Client: The target is an SgrR family transcriptional regulator from Vibrio.

Target sequence: MSDLTLLRYYTRLTVLGVGQEIKVSLTQVAECLFTSPRHARNLVAKMQQQGWLKWQPKVGRNQRSILRLNLDLDTIKQTLAKEQILAGKYEKALTILDNDEVVFGRLLQSTSGASIPNQL

Starting minibinder sequence: SAIKRIFDRGFERAKKSSDPRGVLRDTSNELIDLYEENYAPFPELFEAFVNDFLSQGRSFILKLKEAGFSQSFLNLAHRNTRAVVLAISLHPQ

In silico complex, binder last:
């Protein structure tokens, strides 16, 4: 698997946040990667070998593993600098997603009994 | 639009499926495939695709909410829409 292909998978995980330890299951990681838990385990292992994340699997039912993403967004931008189209697309994506987050937040939080004319 | 059709199919499948989280994965992969096959050769179309995709994604999530899907499922759908945008931004064409 090429480093760019692995990086495409890693960027999917960045929706979980970078630089903080988080408690997640392997199933939740696989859902973010749009793949099976077995494949997700292999991808996470490769990303850890690259130093892009730290994964501490937990043993036992009802326990969650600890994940910390170490490869930050500025480093991704710098890595892409030699591929100007990809760097441009990635930066546009980050900007668009930041702007869209407020809209999605309001959409998901709108549970009050507003009148029907205020519905979509 | 093709984006809307993929989301609409995903919505109908999620309502009927015994594995609606798997339907979300499949829908996300179909949208990535749509981008890679039809839009990726034309870098100037990237931003337009993303804006349309996010607009249709918001409508999709609202339909899931109105259909009574759990907040956990809605949160997953939201994270999936963001992850698709990031995935296609690094496509090597």
């Amino acid at each position: 698997m090429s480093d760019l292909t692995l990086l495409r998978y890693y960027t999917r995980l960045t929706v979980l946040g970078v630089g903080q330890e988080i408690k997640v299951s392997l199933t939740q990681v696989a859902e973010c990667l749009f793949t099976s838990p077995r494949h997700a385990r292999n991808l996470v292992a490769k990303m850890q070998q690259q130093g892009w994340l730290k994964w501490q699997p937990k043993v036992g039912r009802n326990q969650r593993s600890i994940l910390r993403l170490n490869l930050d967004l500025d480093t991704i931008k710098q890595t892409l600098a030699k591929e100007q189209i990809l760097a441009g697309k990635y930066e546009k994506a980050l900007t668009i997603l930041d702007n869209d987050e407020v809209v999605f937040g309001r959409l998901l939080q709108s549970t009050s009994g507003a009148s029907i004319p205020n519905q979509l | 639009s093709a984006i809307k059709r993929i989301f609409d199919r995903g919505f109908e499948r999620a309502k009927k499926s015994s594995d609606p989280r798997g339907v979300l994965r499949d829908t996300s992969n179909e949208l990535i495939d749509l981008y890679e096959e039809n839009y990726a050769p034309f870098p100037e179309l990237f931003e337009a695709f993303v804006n349309d995709f996010l607009s249709q994604g918001r409508s999709f999530i609202l339909k899931l909410k109105e259909a009574g899907f759990s907040q956990s499922f809605l949160n997953l759908a939201h994270r999936n829409t963001r992850a698709v945008v990031l995935a296609i931004s690094l496509h090597p064409q």

Consultant: All the structures and binding effects we discuss come from computation, with no measurement behind them.

Client: What happens on mutating the binder's leucine 76 to glutamate?

Consultant: The mutation is predicted to destabilize the complex greatly. Leu76, in helix 4, rests against the target's Glu31. A glutamate there puts one negative charge beside another, and repulsion is the likely cost. The starting design remains the template, the best design so far on which each variant is built.

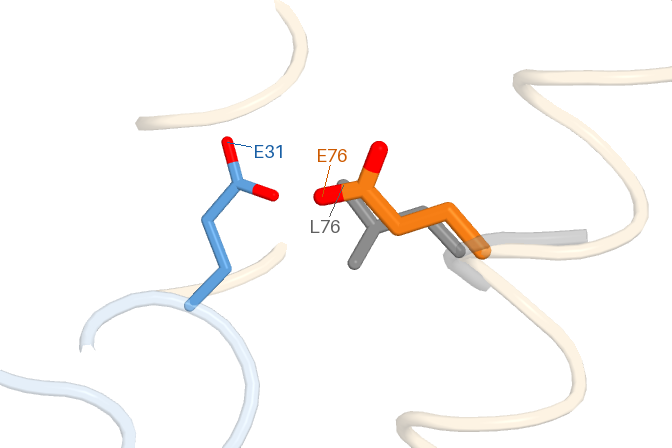
Leucine 76 to glutamate beside target Glu31, with the old side chain gray, the new one orange and the target blue. Only one of the repeated predictions is pictured each time, with dashes for its possible hydrogen bonds; the text follows the consensus of the predictions, so the two can differ.

Client: How about phenylalanine 46 to tyrosine together with alanine 87 to lysine?

Consultant: This variant scores far below the template. In helix 3, Phe46 touches the target's Lys89 and Ala93, while tyrosine keeps only Lys89. In helix 4, Ala87 lies against target Arg12 and makes a backbone hydrogen bond to target Arg8, whereas lysine finds no lasting contact. A long, positive side chain probably suits those arginines poorly, but either mutation could be responsible.

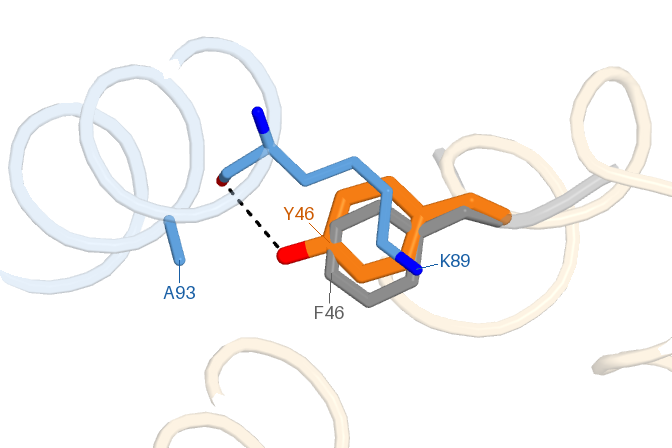
Phenylalanine 46 to tyrosine near target Lys89 and Ala93, with the old binder overlaid on the new pose.

Client: And tyrosine 35 to glutamate with alanine 87 to asparagine?

Consultant: The predicted effect is negative. Tyr35, in helix 2, hydrogen-bonds to target Lys89, but glutamate makes no stable contact despite its complementary charge. Asn87 retains alanine's contacts with target Arg8 and Arg12 and adds a hydrogen bond to Arg12. That extra bond does not rescue the pair, and the two effects cannot be separated.

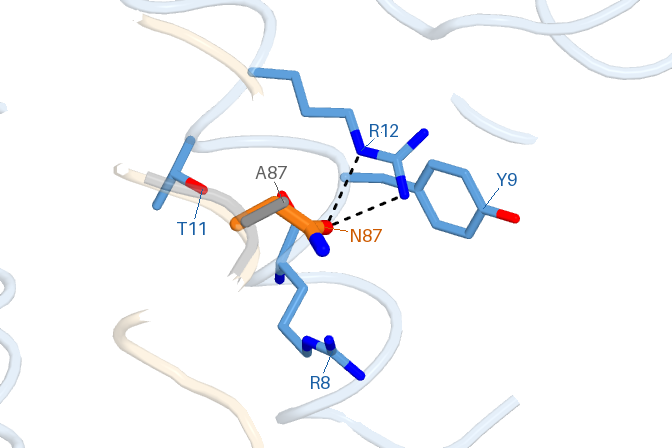
Alanine 87 to asparagine among target Arg8, Tyr9, Thr11 and Arg12.

Client: What does leucine 90 to methionine do?

Consultant: It is predicted to impair binding. Leu90, in helix 4, nestles among the target's Leu7, Arg8, Thr11, Leu80 and Tyr90. Methionine reaches the same residues and adds a backbone hydrogen bond to Arg8, although binder His91 loses touch with that arginine. Perhaps the branched, less flexible leucine fits this largely hydrophobic pocket more snugly.

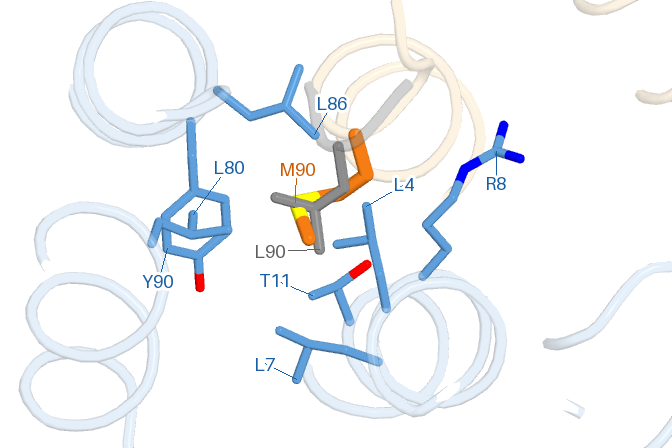
Leucine 90 to methionine, surrounded by target residues including Leu7, Arg8, Thr11, Leu80 and Tyr90.

Client: What about histidine 78 to arginine?

Consultant: This mutation is predicted to stabilize the complex. His78, in helix 4, leans on the target's Phe104 and Leu108. Arginine gives up Leu108, keeps Phe104 and forms salt bridges with target Asp100 and Glu101. Its length and positive charge appear to suit this acidic patch, even though binder Tyr35 loses its hydrogen bond to target Lys89. The variant becomes the template, so Arg78 is carried forward.

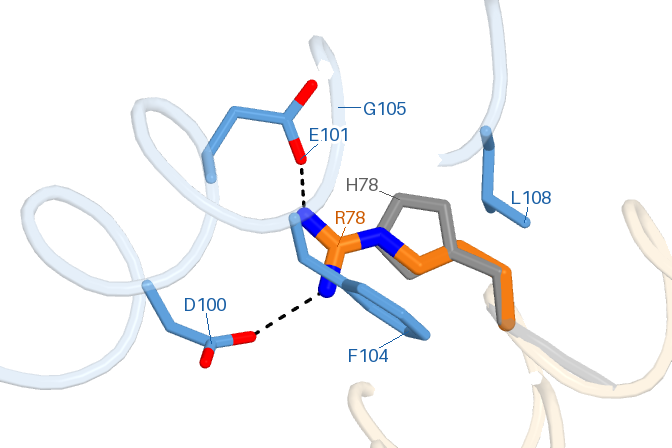
Histidine 78 to arginine with target Asp100, Glu101, Phe104, Gly105 and Leu108.

Client: How does valine 84 to alanine fare?

Consultant: It scores far below the new template. Both side chains touch target Phe34 from helix 4, but alanine offers the ring much less hydrophobic surface. The neighboring binder residue, Val85, also loses contact with target Ala93. Valine's extra bulk probably fills space that alanine leaves empty.

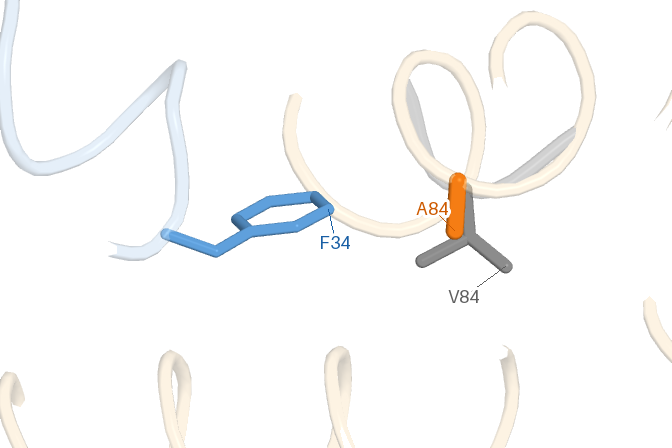
Valine 84 to alanine next to target Phe34.

Client: Suppose we combine arginine 25 to tyrosine with glutamate 36 to aspartate?

Consultant: The predicted effect is strongly negative. Both sit in helix 2. Arg25 lies along the target's loop residues Phe34 and Thr35, whereas tyrosine contacts target Glu31 and Phe34. Asp36 preserves glutamate's salt bridge to target Arg8. Elsewhere, binder Arg78 loses its bridge to target Asp100. The altered fit against the loop is a plausible cause, though this pair does not isolate it.

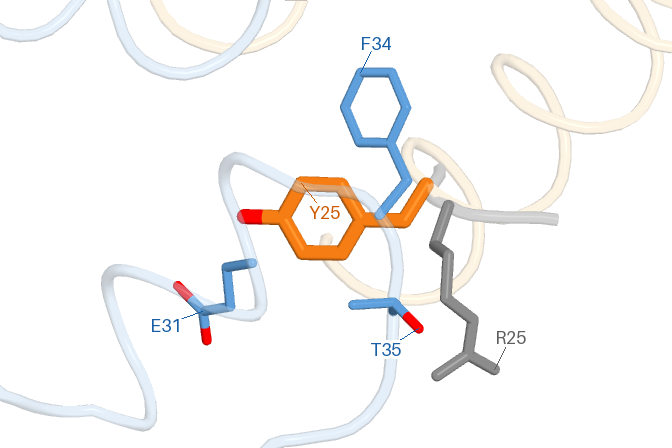
Arginine 25 to tyrosine beside target Glu31, Phe34 and Thr35.

Client: What comes of arginine 58 to tryptophan?

Consultant: It is predicted to impair binding severely. Arg58, in helix 3, forms a salt bridge with target Asp100 and touches target Phe104. Tryptophan contacts both and hydrogen-bonds to Asp100, but it carries no charge, and binder Arg78 loses its bridge to Asp100 as well. That aspartate seems to need a positive partner, and the bulky ring may also fit awkwardly.

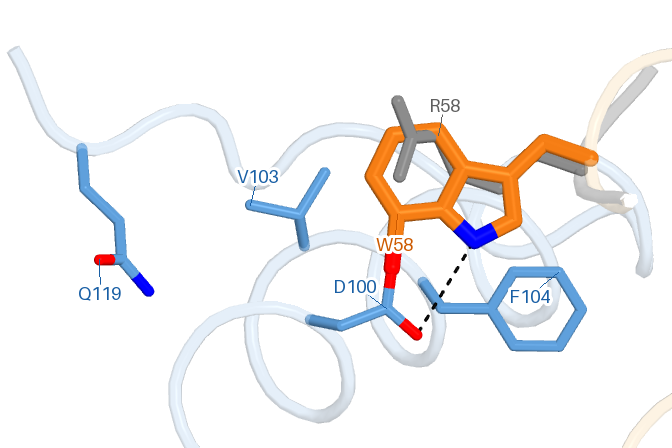
Arginine 58 to tryptophan with target Asp100, Val103, Phe104 and Gln119.

Client: And the binder's leucine 86 to isoleucine?

Consultant: A large destabilization is predicted. From helix 4, either residue meets target Thr11 and Leu97, so the local contacts do not explain it. Farther away, among other shifts, binder Asn29 loses its hydrogen bond to the backbone of target Phe34, and binder Glu36 loses its bridge to target Arg8. Isoleucine branches closer to the backbone, which may change how the binder seats itself.

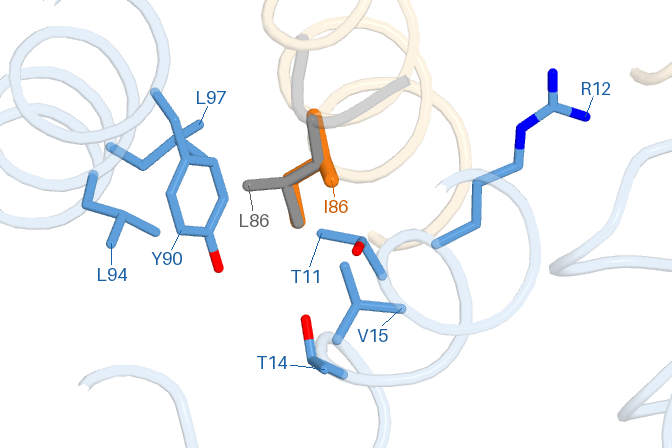
Leucine 86 to isoleucine amid target residues including Thr11, Val15, Leu94 and Leu97.

Client: How about glutamate 36 to aspartate with leucine 54 to valine?

Consultant: This variant scores about level with the template and is not adopted. Asp36 again pairs with target Arg8. In helix 3, Leu54 touches target Leu97 and Asp100, while the shorter valine reaches only Asp100. Binder Arg78 also loses its bridge to Asp100, suggesting that neither lost contact is essential here.

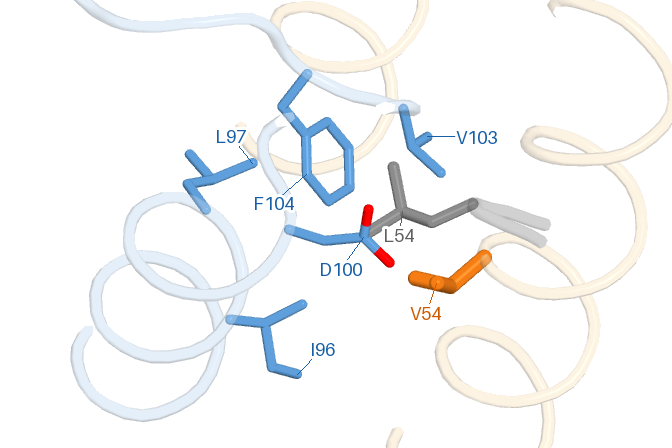
Leucine 54 to valine near target Ile96, Leu97, Asp100, Val103 and Phe104.

Client: What happens with phenylalanine 46 to valine plus leucine 86 to histidine?

Consultant: Together they are predicted to destabilize the complex greatly. Valine no longer holds the contacts Phe46 makes with target Lys89 and Ala93. His86 leaves target Thr11 and Leu97 for Thr14 and Leu94, hydrogen-bonding to Thr14, and binder Ala87 loses its hold on target Arg8 and Arg12. Shrinking one hydrophobic side chain and making another polar could both contribute.

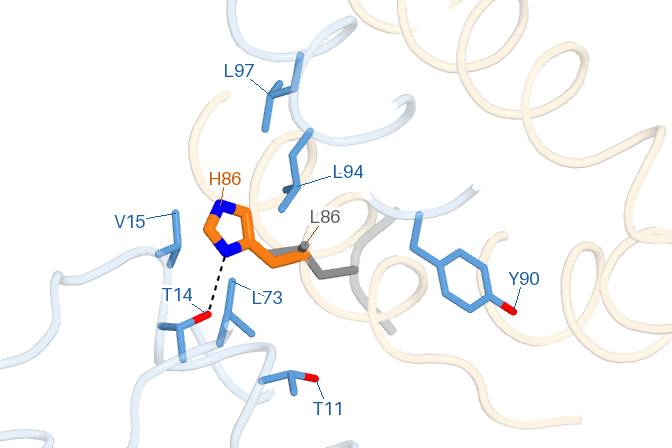
Leucine 86 to histidine with target residues including Thr11, Thr14, Leu94 and Leu97.

Client: What about arginine 21 to histidine?

Consultant: It scores below the template. Arg21, in helix 2, makes a salt bridge with target Glu31. Histidine still touches that glutamate and hydrogen-bonds to it, but it is shorter and mostly uncharged, so it is probably a weaker partner.

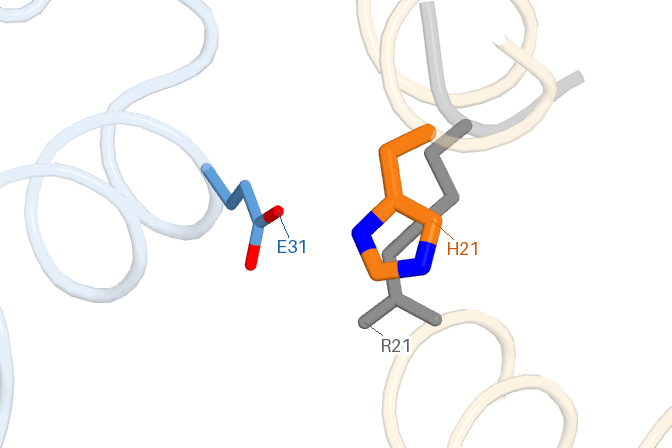
Arginine 21 to histidine facing target Glu31.

Client: And glutamate 36 to aspartate with histidine 91 to serine?

Consultant: The pair is predicted to improve binding. Asp36 maintains the salt bridge with target Arg8. In the loop after helix 4, Ser91 keeps histidine's backbone hydrogen bond to target Lys89 and adds a hydrogen bond to Arg8. Binder Arg79 gains contact with target Leu16, while binder Arg78 lets go of target Asp100. A small hydroxyl group may suit the space beside Arg8, but neither mutation appears alone, so the credit belongs to the pair. Both join Arg78 in the template.

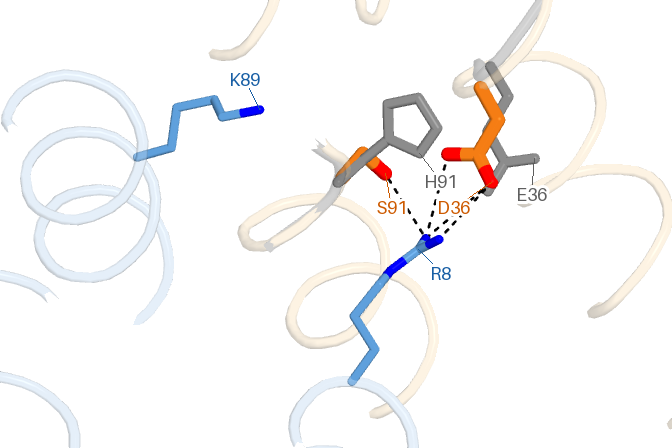
Histidine 91 to serine and glutamate 36 to aspartate with target Arg8 and Lys89.

Client: What does tyrosine 35 to asparagine do?

Consultant: Its predicted effect is strongly negative. In this template Tyr35 only grazes target Lys89, and the variant cannot be placed reliably on the target, so contacts offer no explanation. The aromatic ring might support the binder's own structure, and asparagine is a poor helix former, but that is conjecture.

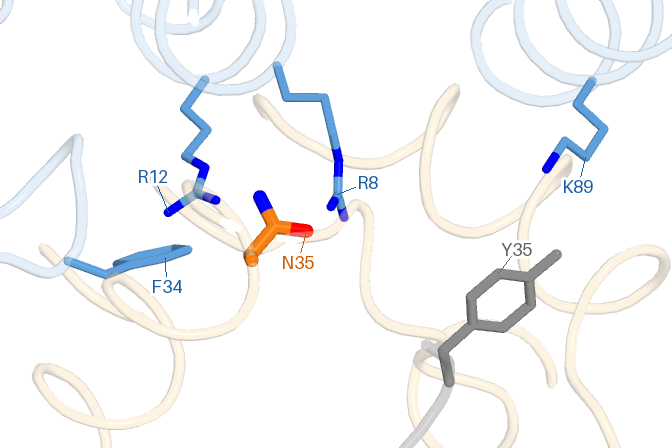
Tyrosine 35 to asparagine, with the variant overlaid on the earlier pose near target Arg8, Arg12, Phe34 and Lys89.

Client: How do serine 28 to valine and arginine 58 to lysine fare together?

Consultant: Predicted binding is essentially unchanged, and the template stays. Val28, in helix 2, touches target Phe34 as serine does. Lys58 preserves the salt bridge to target Asp100 and the contact with target Phe104, consistent with positive charge mattering there. Binder Arg78 and Arg82 gain bridges to Asp100 while binder Arg79 loses target Val15 and Leu16, so gains and losses may cancel.

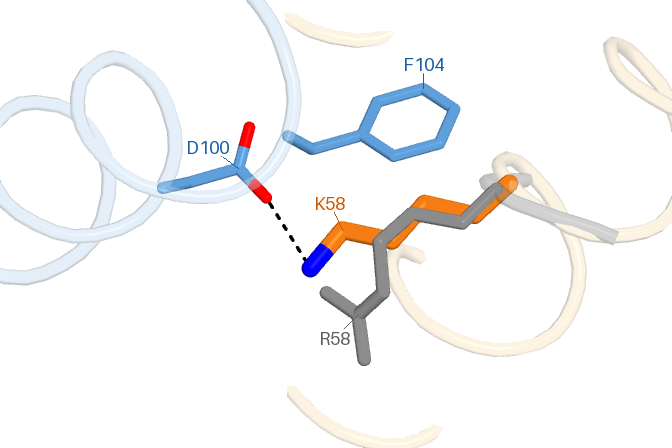
Arginine 58 to lysine beside target Asp100 and Phe104.

Client: What about lysine 65 to arginine?

Consultant: The predicted effect is neutral. Either side chain reaches from helix 3 to hydrogen-bond with target Thr111. Arginine's larger charged group finds no additional partner, and Lys65 stays.

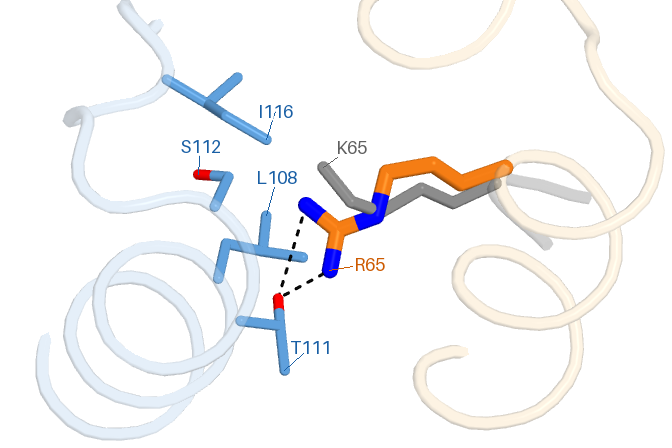
Lysine 65 to arginine near target Leu108, Thr111, Ser112 and Ile116.

Client: And arginine 79 to lysine?

Consultant: It scores on a par with the template, which keeps Arg79. Both residues lie against target Val15 and Leu16 from helix 4. Those partners are hydrophobic, so the contact probably relies on the hydrocarbon stem that arginine and lysine each provide.

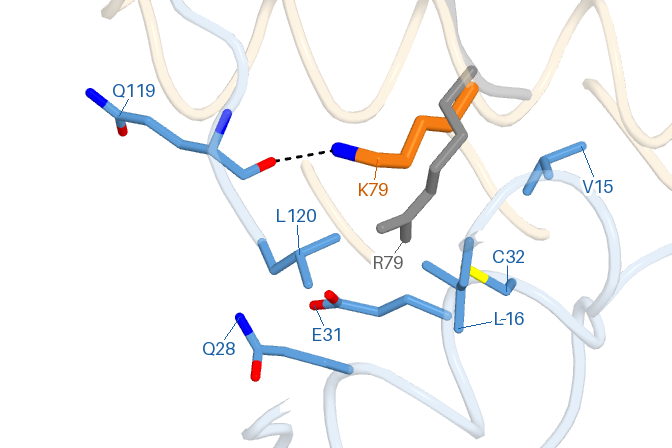
Arginine 79 to lysine with target residues including Val15, Leu16 and Glu31.

Client: What comes of leucine 76 to lysine?

Consultant: No appreciable change in binding is predicted, so Leu76 remains. Lysine keeps the contact with target Glu31 and adds a salt bridge. The cost of restraining lysine and stripping water from the charges may offset the attraction. A position that penalizes one charge need not reward the opposite one.

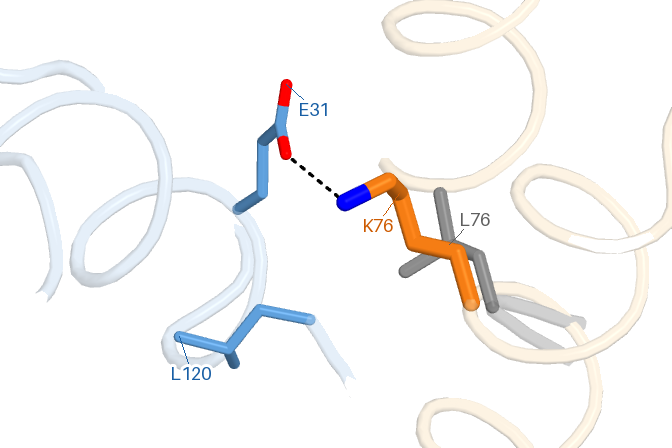
Leucine 76 to lysine beside target Glu31 and Leu120.

Client: Which design comes out best overall?

Consultant: It is the one carrying histidine 78 to arginine, glutamate 36 to aspartate and histidine 91 to serine. It scores far above the starting design, and its interface is predicted with confidence.

Final sequence: SAIKRIFDRGFERAKKSSDPRGVLRDTSNELIDLYDENYAPFPELFEAFVNDFLSQGRSFILKLKEAGFSQSFLNLARRNTRAVVLAISLSPQ

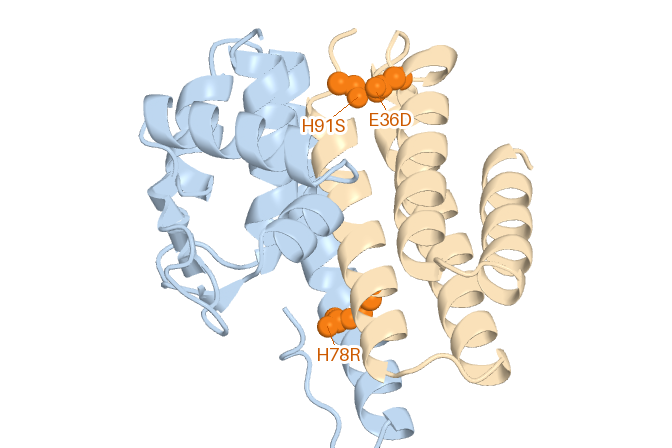
The whole final complex, with the target pale blue, the binder pale orange and the side chains that differ from the start as orange spheres.

Client: So what does this target want from a binder?

Consultant: The predictions favor positive side chains facing its acidic residues: binder Arg78 toward target Glu101, arginine or possibly lysine at 58 toward target Asp100, and binder Arg21 toward target Glu31. Around target Arg8, they favor the combination of binder Asp36 and Ser91.

They also favor hydrophobic side chains of particular shapes along helix 4: Val84 against target Phe34, Leu86 against target Thr11 and Leu97, and Leu90 in the pocket by target Leu7 and Tyr90. Even conservative replacements at these positions score lower. Binder Tyr35 is worth keeping despite its faint contact, as are Arg25, Phe46 and the small Ala87, though the evidence for those three comes only from paired mutations.

Binder positions 65 and 79 accept either lysine or arginine, and 76 accepts leucine or lysine. The predictions argue against placing a negative charge beside target Glu31, trading the salt bridges at 21 or 58 for neutral hydrogen bonds, and shrinking or reshaping the hydrophobic side chains at 84, 86 and 90.